Target, a bacterial DUF559 domain-containing protein: MKQIFNKTEYKTRRQTLRNNMTEPEKKLWQILRGKQMGVKFRRQHGIGHYIADFYCPELKIVIEVDGDSHKSAEAQTYDAIRTDFMASLGITTLRFTNDEVIHNIEGVHQQLTQYLPPLAPP

Starting binder, a 118-residue nanobody (VHH): QVQLQESGGGLVQAGGSLRLSCAASGSISSNYVMGWYRQAPGKEREFVAAILSSGFTKYADSVKGRFTISRDNAKNTVYLQMNSLKPEDTAVYYCAVGDLSRRDWGYWGQGTQVTVSS

A model of the two together, with the target as the first chain:
Amino acid sequence: MKQIFNKTEYKTRRQTLRNNMTEPEKKLWQILRGKQMGVKFRRQHGIGHYIADFYCPELKIVIEVDGDSHKSAEAQTYDAIRTDFMASLGITTLRFTNDEVIHNIEGVHQQLTQYLPPLAPP
Amino acid sequence: QVQLQESGGGLVQAGGSLRLSCAASGSISSNYVMGWYRQAPGKEREFVAAILSSGFTKYADSVKGRFTISRDNAKNTVYLQMNSLKPEDTAVYYCAVGDLSRRDWGYWGQGTQVTVSS
């Protein structure tokens, strides 16, 4: 249902979040932007009541950068609730830690290519 | 700032039912998630159920089919209907609320005791 996507309230929050990307989010955006991986990603996209860090509408993929590498059990369950909600909308969620993005962007890129169409045949 | 107040706990025999309530006061995000956790003595706090502002629900496997989470948006209240209660369900039940755009729960209630006797 599209009725609550990009409502004025959520539009303002999305714009605020876009203007305040963390350094790991900026680094990840540099490999996603401009269809560099063959599909378009959007930053800080609203999906119902949820605002995703990055979203590919064509493939229904959300990418989230997680700031806590040592999450409590409650935080892990909270992420599972978010993932299950996205899955109920047909959306796949991929999560990377700040450390993975900053220190292993190549591994992040490899994981992402598993969900994307081939850019060029060998 | 959000304050949460649980109620409806008590003593019940195995096989019985209880209905917990969690009333929220203050400014609640329109993008909320509300849930229930429980903690038995000497055990870690464990997830029970959650409901999102969209109406989406999630349950722990141990309570599926026995517990139902619901809400009344007009009253800013979430309910946990607990049926077919077992002694293993004995715990302090905590309400929690968060904003779906965040990665962790923001506010917790003080808890209400549920005791299921055999």
């Amino acid at each position: 249902m599209k009725q609550i996507f990009n409502k004025t309230e959520y539009k303002t929050r999305r714009q605020t979040l876009r203007n305040n990307m963390t350094e790991p989010e900026k680094k990840l955006w540099q490999i996603l932007r401009g269809k560099q991986m063959g599909v378009k990603f959007r930053r800080q996209h609203g999906i119902g009541h949820y605002i995703a860090d990055f979203y590919c509408p064509e493939l229904k993929i959300v990418i989230e950068v997680d700031g806590d590498s040592h999450k409590s059990a409650e935080a892990q369950t909270y992420d599972a609730i978010r993932t299950d909600f996205m899955a109920s909308l047909g959306i796949t969620t991929l999560r990377f830690t700040n450390d993975e993005v900053i220190h292993n962007i190549e591994g992040v890129h490899q994981q992402l290519t598993q969900y994307l169409p081939p850019l060029a045949p060998p | 700032q959000v304050q949460l107040q649980e109620s409806g706990g008590g003593l019940v025999q195995a096989g019985g039912s209880l209905r917990l309530s969690c009333a929220a006061s203050g400014s609640i995000s329109s993008n909320y998630v509300m849930g229930w956790y429980r903690q038995a003595p000497g055990k870690e706090r464990e997830f029970v159920a959650a409901i999102l502002s969209s109406g989406f629900t999630k349950y722990a496997d141990s309570v599926k089919g026995r517990f139902t989470i619901s809400r009344d948006n007009a009253k800013n209240t979430v309910y946990l209907q607990m049926n077919s209660l077992k002694p293993e369900d004995t715990a302090v039940y905590y309400c929690a609320v968060g904003d779906l755009s965040r990665r962790d729960w923001g506010y917790w209630g003080q808890g209400t005791q549920v005791t299921v006797s055999s």

The site centres on a helical stretch of the target from Glu74 to Ser88, with His49 and neighbouring strand residues alongside. The nanobody approaches it with all three complementarity-determining regions (CDRs) and part of its framework, and is numbered sequentially rather than by an antibody scheme. All structures and binding effects here are model predictions, and experiments might show otherwise.

The predicted consequence of R102D, in CDR3, is strengthened binding. Both residues hydrogen-bond through their backbone to target Arg82, against which binder Leu100 now also packs. Replacing a positive charge with a negative one plausibly suits this arginine-bearing surface, although no salt bridge appears. The variant becomes the running best.

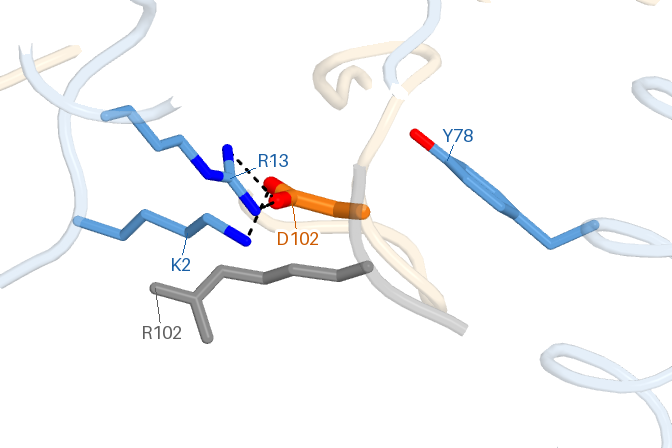
R102D near target Lys2, Arg13 and Tyr78, with the old side chain in gray, the new one in orange and target residues in blue. Each close-up shows one of several predicted models, with close polar atoms joined by dashes; a bond that most other predictions lack is treated as absent in the text.

The computed affinity of the K58I/D99V/L100Q variant, set against the running best, comes out behind. In CDR2, Ile58 still touches target Ile81 but cannot replace the lysine's salt bridge to Asp84. In CDR3, Val99 keeps the backbone bond to target Tyr78, while Gln100 leaves Phe85 for His49, Tyr50 and Ile51 as the pose shifts. Any of the three could be responsible.

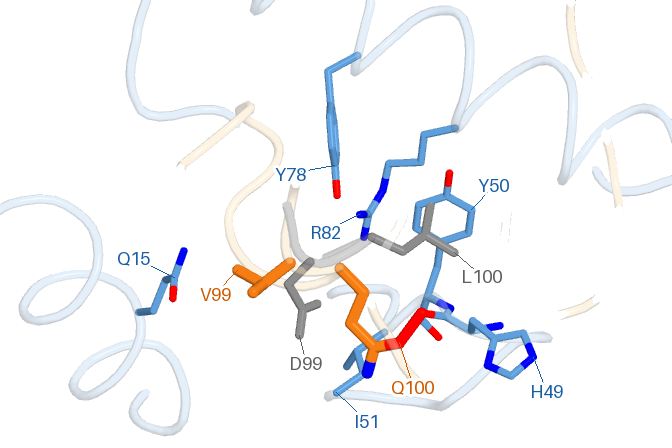
L100Q and D99V near target His49, Tyr50, Ile51, Tyr78 and Arg82, with the old binder superimposed on the new pose.

Under S29L, modelled binding is essentially unaffected. This CDR1 serine only grazes target Phe5, and the leucine finds no lasting partner, suggesting a peripheral position. The substitution is not retained.

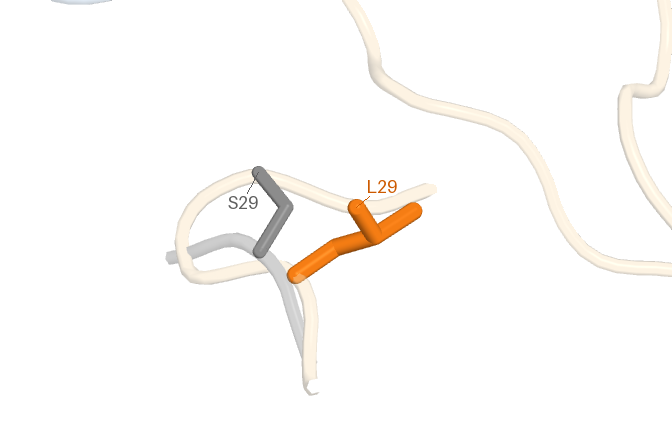
S29L, with the old binder superimposed on the new pose and no target residue near enough to draw.

Within the binder, the D99S change decreases predicted affinity. The backbone bond to target Tyr78 survives, so the contacts do not explain the loss; the negative charge itself may be useful here.

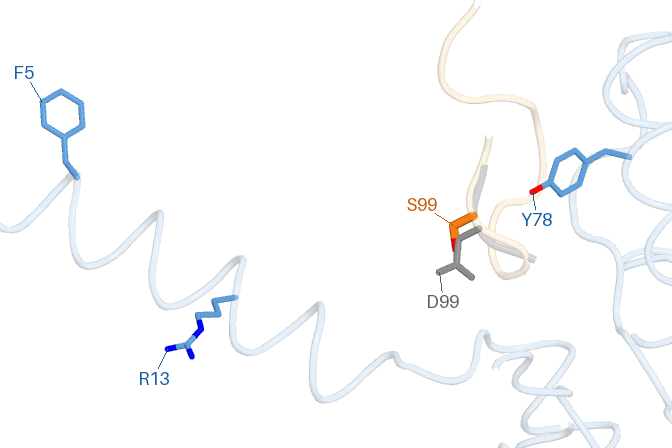
D99S near target Phe5, Arg13 and Tyr78.

The expected consequence of D99E/S101N/R103K, all in CDR3, is stronger binding. Glu99 keeps the charge and, being longer, reaches a salt bridge with target Arg13. Asn101 preserves the serine's hydrogen bond to the backbone of target Ile51, adds another to that of His49, and packs against Tyr50 and Ile51. Lys103 pairs with target Asp66, whereas the arginine lay close to the like-charged Arg82. The credit cannot be divided, and all three enter the running best.

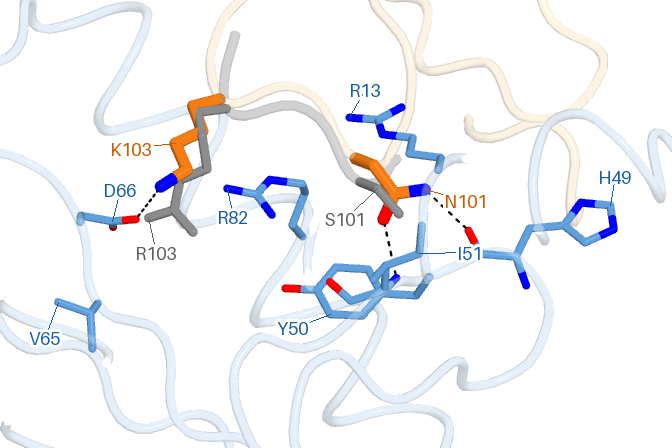
R103K and S101N near target Arg13, His49, Tyr50, Ile51, Asp66 and Arg82.

The predicted affinity of the S54M/G98R/D102E variant falls far behind. Previously, CDR2 Ser54 lay against target Phe85, CDR3 Gly98 brushed Tyr78, and Asp102 made its backbone bond to Arg82. Every substitution adds bulk, but no reliable pose emerges to show which is disruptive.

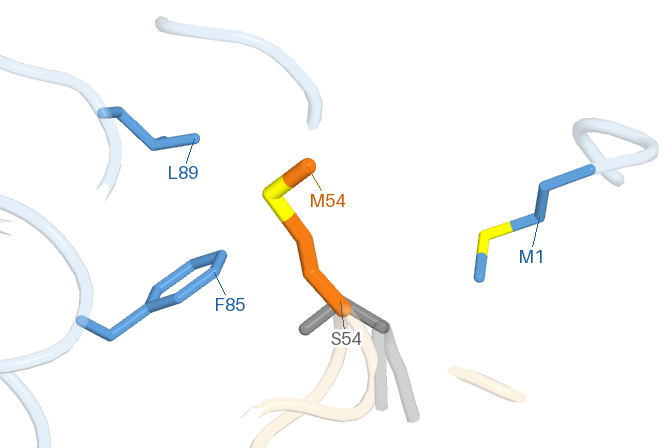
S54M near target Met1, Phe85 and Leu89, with the variant overlaid on the earlier pose.

Under G98L alone, computed binding is much worse, again without a credible pose. Glycine may leave necessary room beside target Tyr78, or permit a CDR3 conformation that leucine cannot adopt.

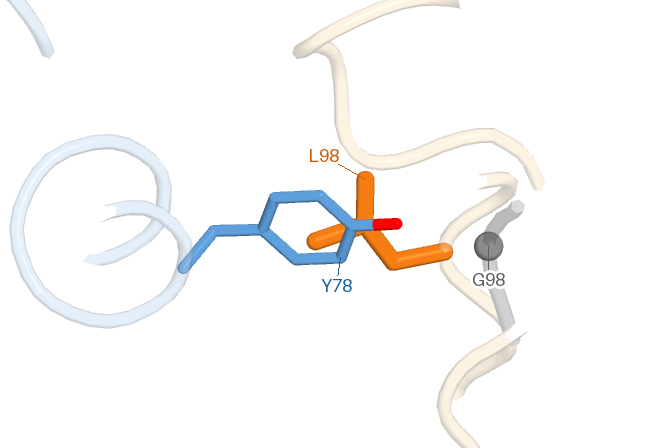
G98L beside target Tyr78, with the variant overlaid on the earlier pose.

In CDR2, the F56Y change lowers modelled affinity. Both rings rest against target Asp84, Phe85 and Ser88, so the contacts give no explanation. The added hydroxyl may be costly to desolvate without a hydrogen-bonding partner.

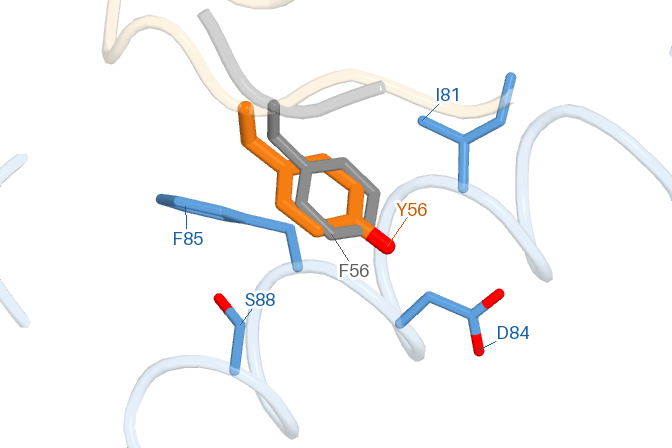
F56Y near target Ile81, Asp84, Phe85 and Ser88.

The predicted consequence of V33F is greatly weakened binding. The CDR1 valine packs against target Tyr78, whereas the phenylalanine variant cannot be placed with confidence. The ring may be too large for this space.

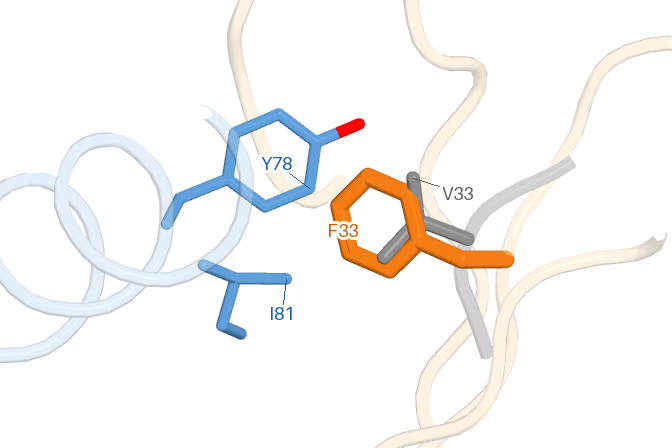
V33F near target Tyr78 and Ile81, with the variant overlaid on the earlier pose.

The computed affinity of the Y32E variant comes out ahead. In CDR1, Tyr32 has no steady partner, while Glu32 lies against target His49, whose polar ring may suit a carboxylate. Binder Asp102 also gains packing with target Tyr78. These gains appear to outweigh the contacts that binder Asn31 and Asn101 lose with His49, and Ser54 with Phe85. This variant becomes the running best.

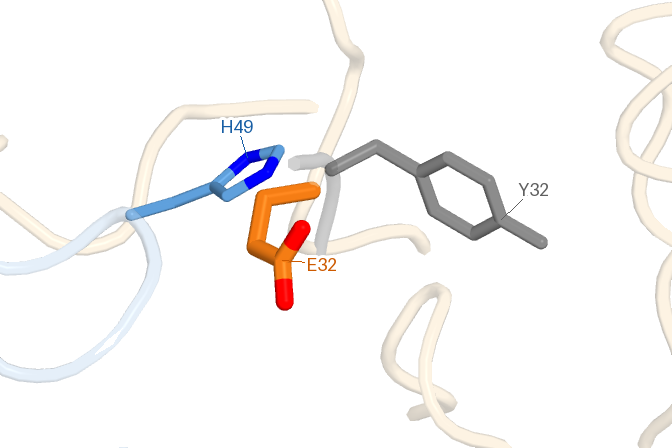
Y32E beside target His49.

Under L100T, predicted binding is worse. Leucine packs against target Tyr50 and Phe85 and bonds through its backbone to Arg82, but the shorter, polar threonine merely skims His49. The pose shifts, and binder Glu99 and Asn101 lose their hydrogen bonds to target Tyr78 and Ile51, suggesting that leucine anchors the loop.

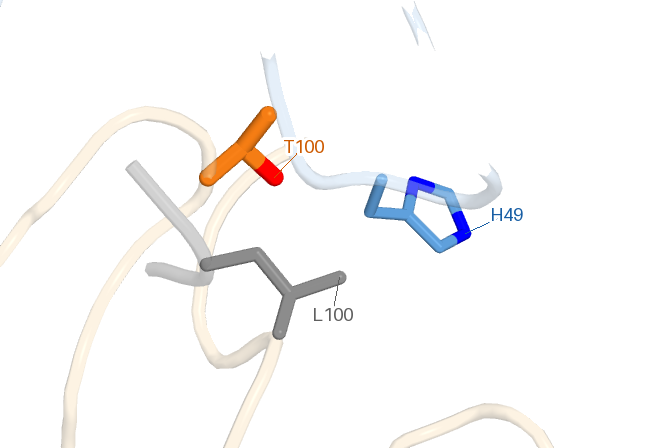
L100T beside target His49, with the old binder superimposed on the new pose.

Within the binder now carrying Glu32, V33F sharply decreases predicted affinity. This time a pose is obtained, in which the ring touches target Tyr50, Ile81 and Arg82 as well as Tyr78. However, binder Leu100 loses target Phe85 and Asn101 loses Tyr50, so the extra contacts seem to come at the expense of CDR3.

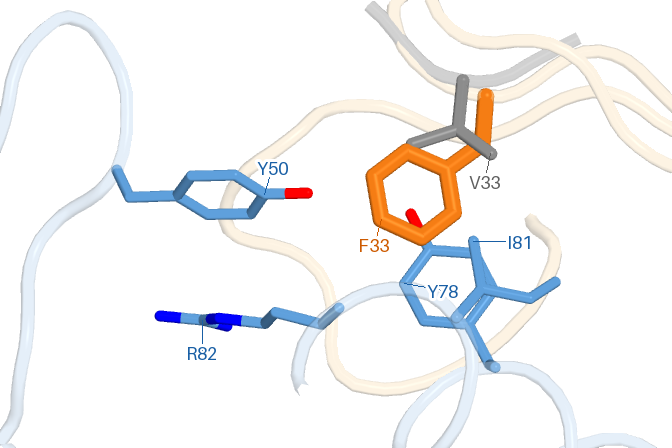
V33F among target Tyr50, Tyr78, Ile81 and Arg82.

The modelled consequence of V33L is weakened binding, though less severely than with phenylalanine. Leucine adds target Ile81 to the Tyr78 contact, and framework Arg45 gains a salt bridge to target Glu74. These gains do not account for the result, but both replacements of valine are consistent with a size limit.

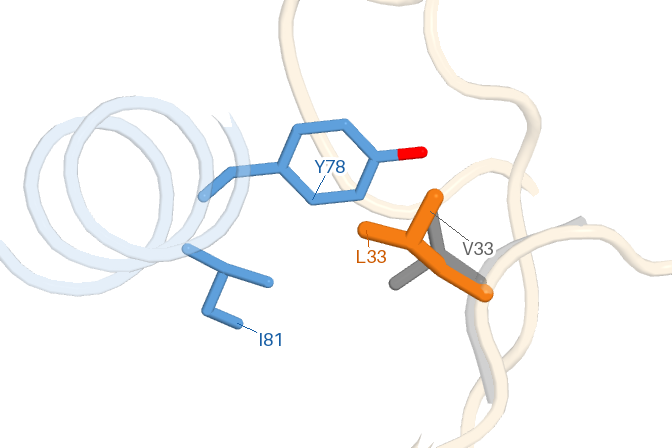
V33L near target Tyr78 and Ile81.

The expected affinity of the D104E variant comes out about even. The CDR3 aspartate packs against target Ala75, while glutamate only brushes Ala75 and Tyr78. Binder Arg45 pairs with target Glu74, but Lys103 approaches the like-charged Arg82, and these effects may cancel. Asp104 is kept.

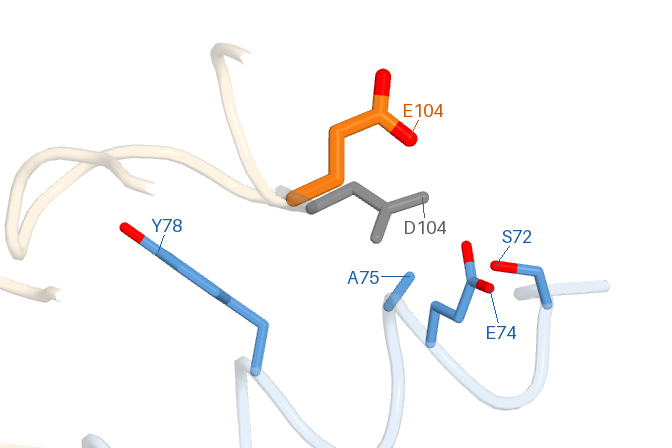
D104E near target Ser72, Glu74, Ala75 and Tyr78.

Under S54G/G98T/N101G, computed binding is far worse. In a shifted pose, Gly54 trades a faint contact with target Phe85 for a backbone bond to His49, and Thr98 presses against Tyr78. Gly101 gives up the asparagine's hold on target Tyr50 and Ile51, while binder Leu100 loses Arg82 and Phe85. Filling position 98 and emptying position 101 could each unsettle CDR3.

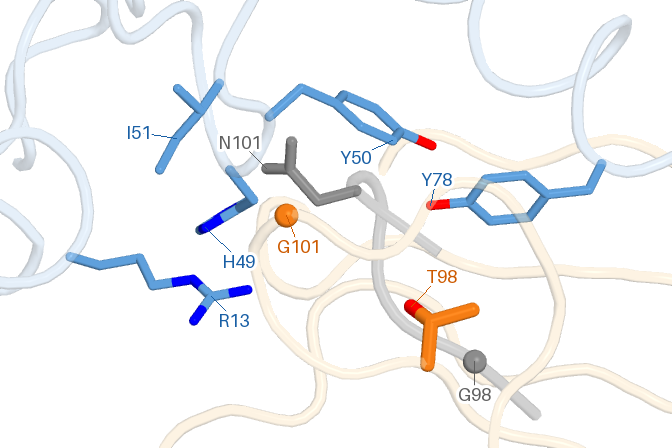
N101G and G98T near target Arg13, His49, Tyr50, Ile51 and Tyr78.

Within the binder, the L52I/F56Y/G98R change greatly reduces predicted affinity, leaving no dependable pose. It alters two CDR2 residues that cover target Phe85, together with the glycine beside Tyr78. F56Y and a bulky residue at 98 are each unfavorable alone, so little can be inferred about Ile52.

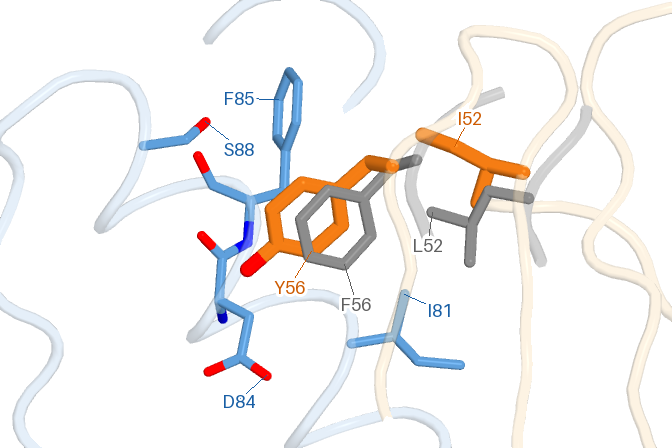
F56Y and L52I near target Ile81, Asp84, Phe85 and Ser88.

The computed consequence of F56M/G98N/L100V is much weaker binding. Met56 retains target Asp84 and Ser88 but not Phe85, and Val100 leaves Tyr50, Arg82 and Phe85 for Tyr10 and Ile51. Asn98 hydrogen-bonds to target Tyr78, while binder Glu99 loses its own bond to that residue. Uncovering Phe85 and replacing Gly98 are both plausible causes.

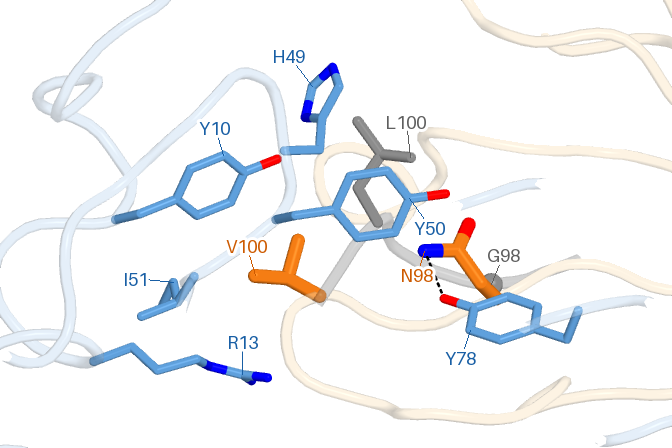
L100V and G98N near target Tyr10, Arg13, His49, Tyr50, Ile51 and Tyr78, with the old binder superimposed on the new pose.

The predicted affinity of the L52Y variant comes out far behind. Tyrosine keeps the leucine's contact with target Phe85, reaches Ile81 and hydrogen-bonds to the backbone of Arg82. Binder Trp105, however, loses its packing against Ile81, which suggests that the larger ring disturbs an established fit.

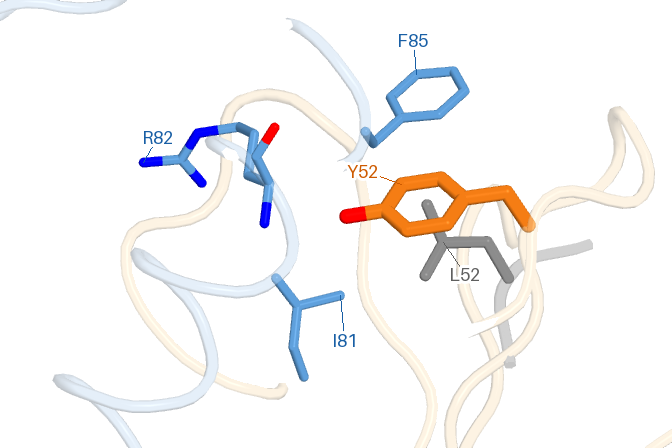
L52Y near target Ile81, Arg82 and Phe85.

The best design overall carries Y32E/D99E/S101N/R102D/R103K. It is predicted to bind far better than the starting nanobody, with a moderately confident interface.

Final sequence: QVQLQESGGGLVQAGGSLRLSCAASGSISSNEVMGWYRQAPGKEREFVAAILSSGFTKYADSVKGRFTISRDNAKNTVYLQMNSLKPEDTAVYYCAVGELNDKDWGYWGQGTQVTVSS

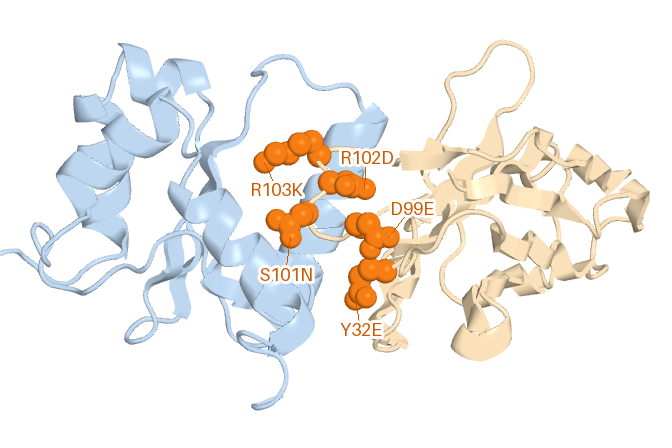
The final complex, with the target in pale blue, the binder in pale orange and side chains differing from the start as orange spheres.

Against this target, the predictions favor closely fitted hydrophobic packing on the helix. Binder Val33 meets target Tyr78, while Leu52, Phe56 and Leu100 cover Phe85. Binder Trp105 spans target Glu74, Tyr78 and Ile81, supported by framework Tyr37, Phe47 and Trp108, which are not varied here.

Around this core, the favored binder residues are polar: Glu32 beside target His49, Asn101 along Tyr50 and Ile51, and Lys58 and Lys103 opposite Asp84 and Asp66, although neither the asparagine nor the lysines are tested singly. Acidic residues are preferred at binder positions 99 and 102, whose backbones bond to target Tyr78 and Arg82; the Glu99 salt bridge to Arg13 does not persist in the final model.

The predictions argue against any of the tested side chains at binder position 98, larger residues at 33 and 52, a hydroxyl on the ring at 56, and shorter or polar replacements for Leu100. Additional contacts appear to be of little value when they displace those already holding the helix.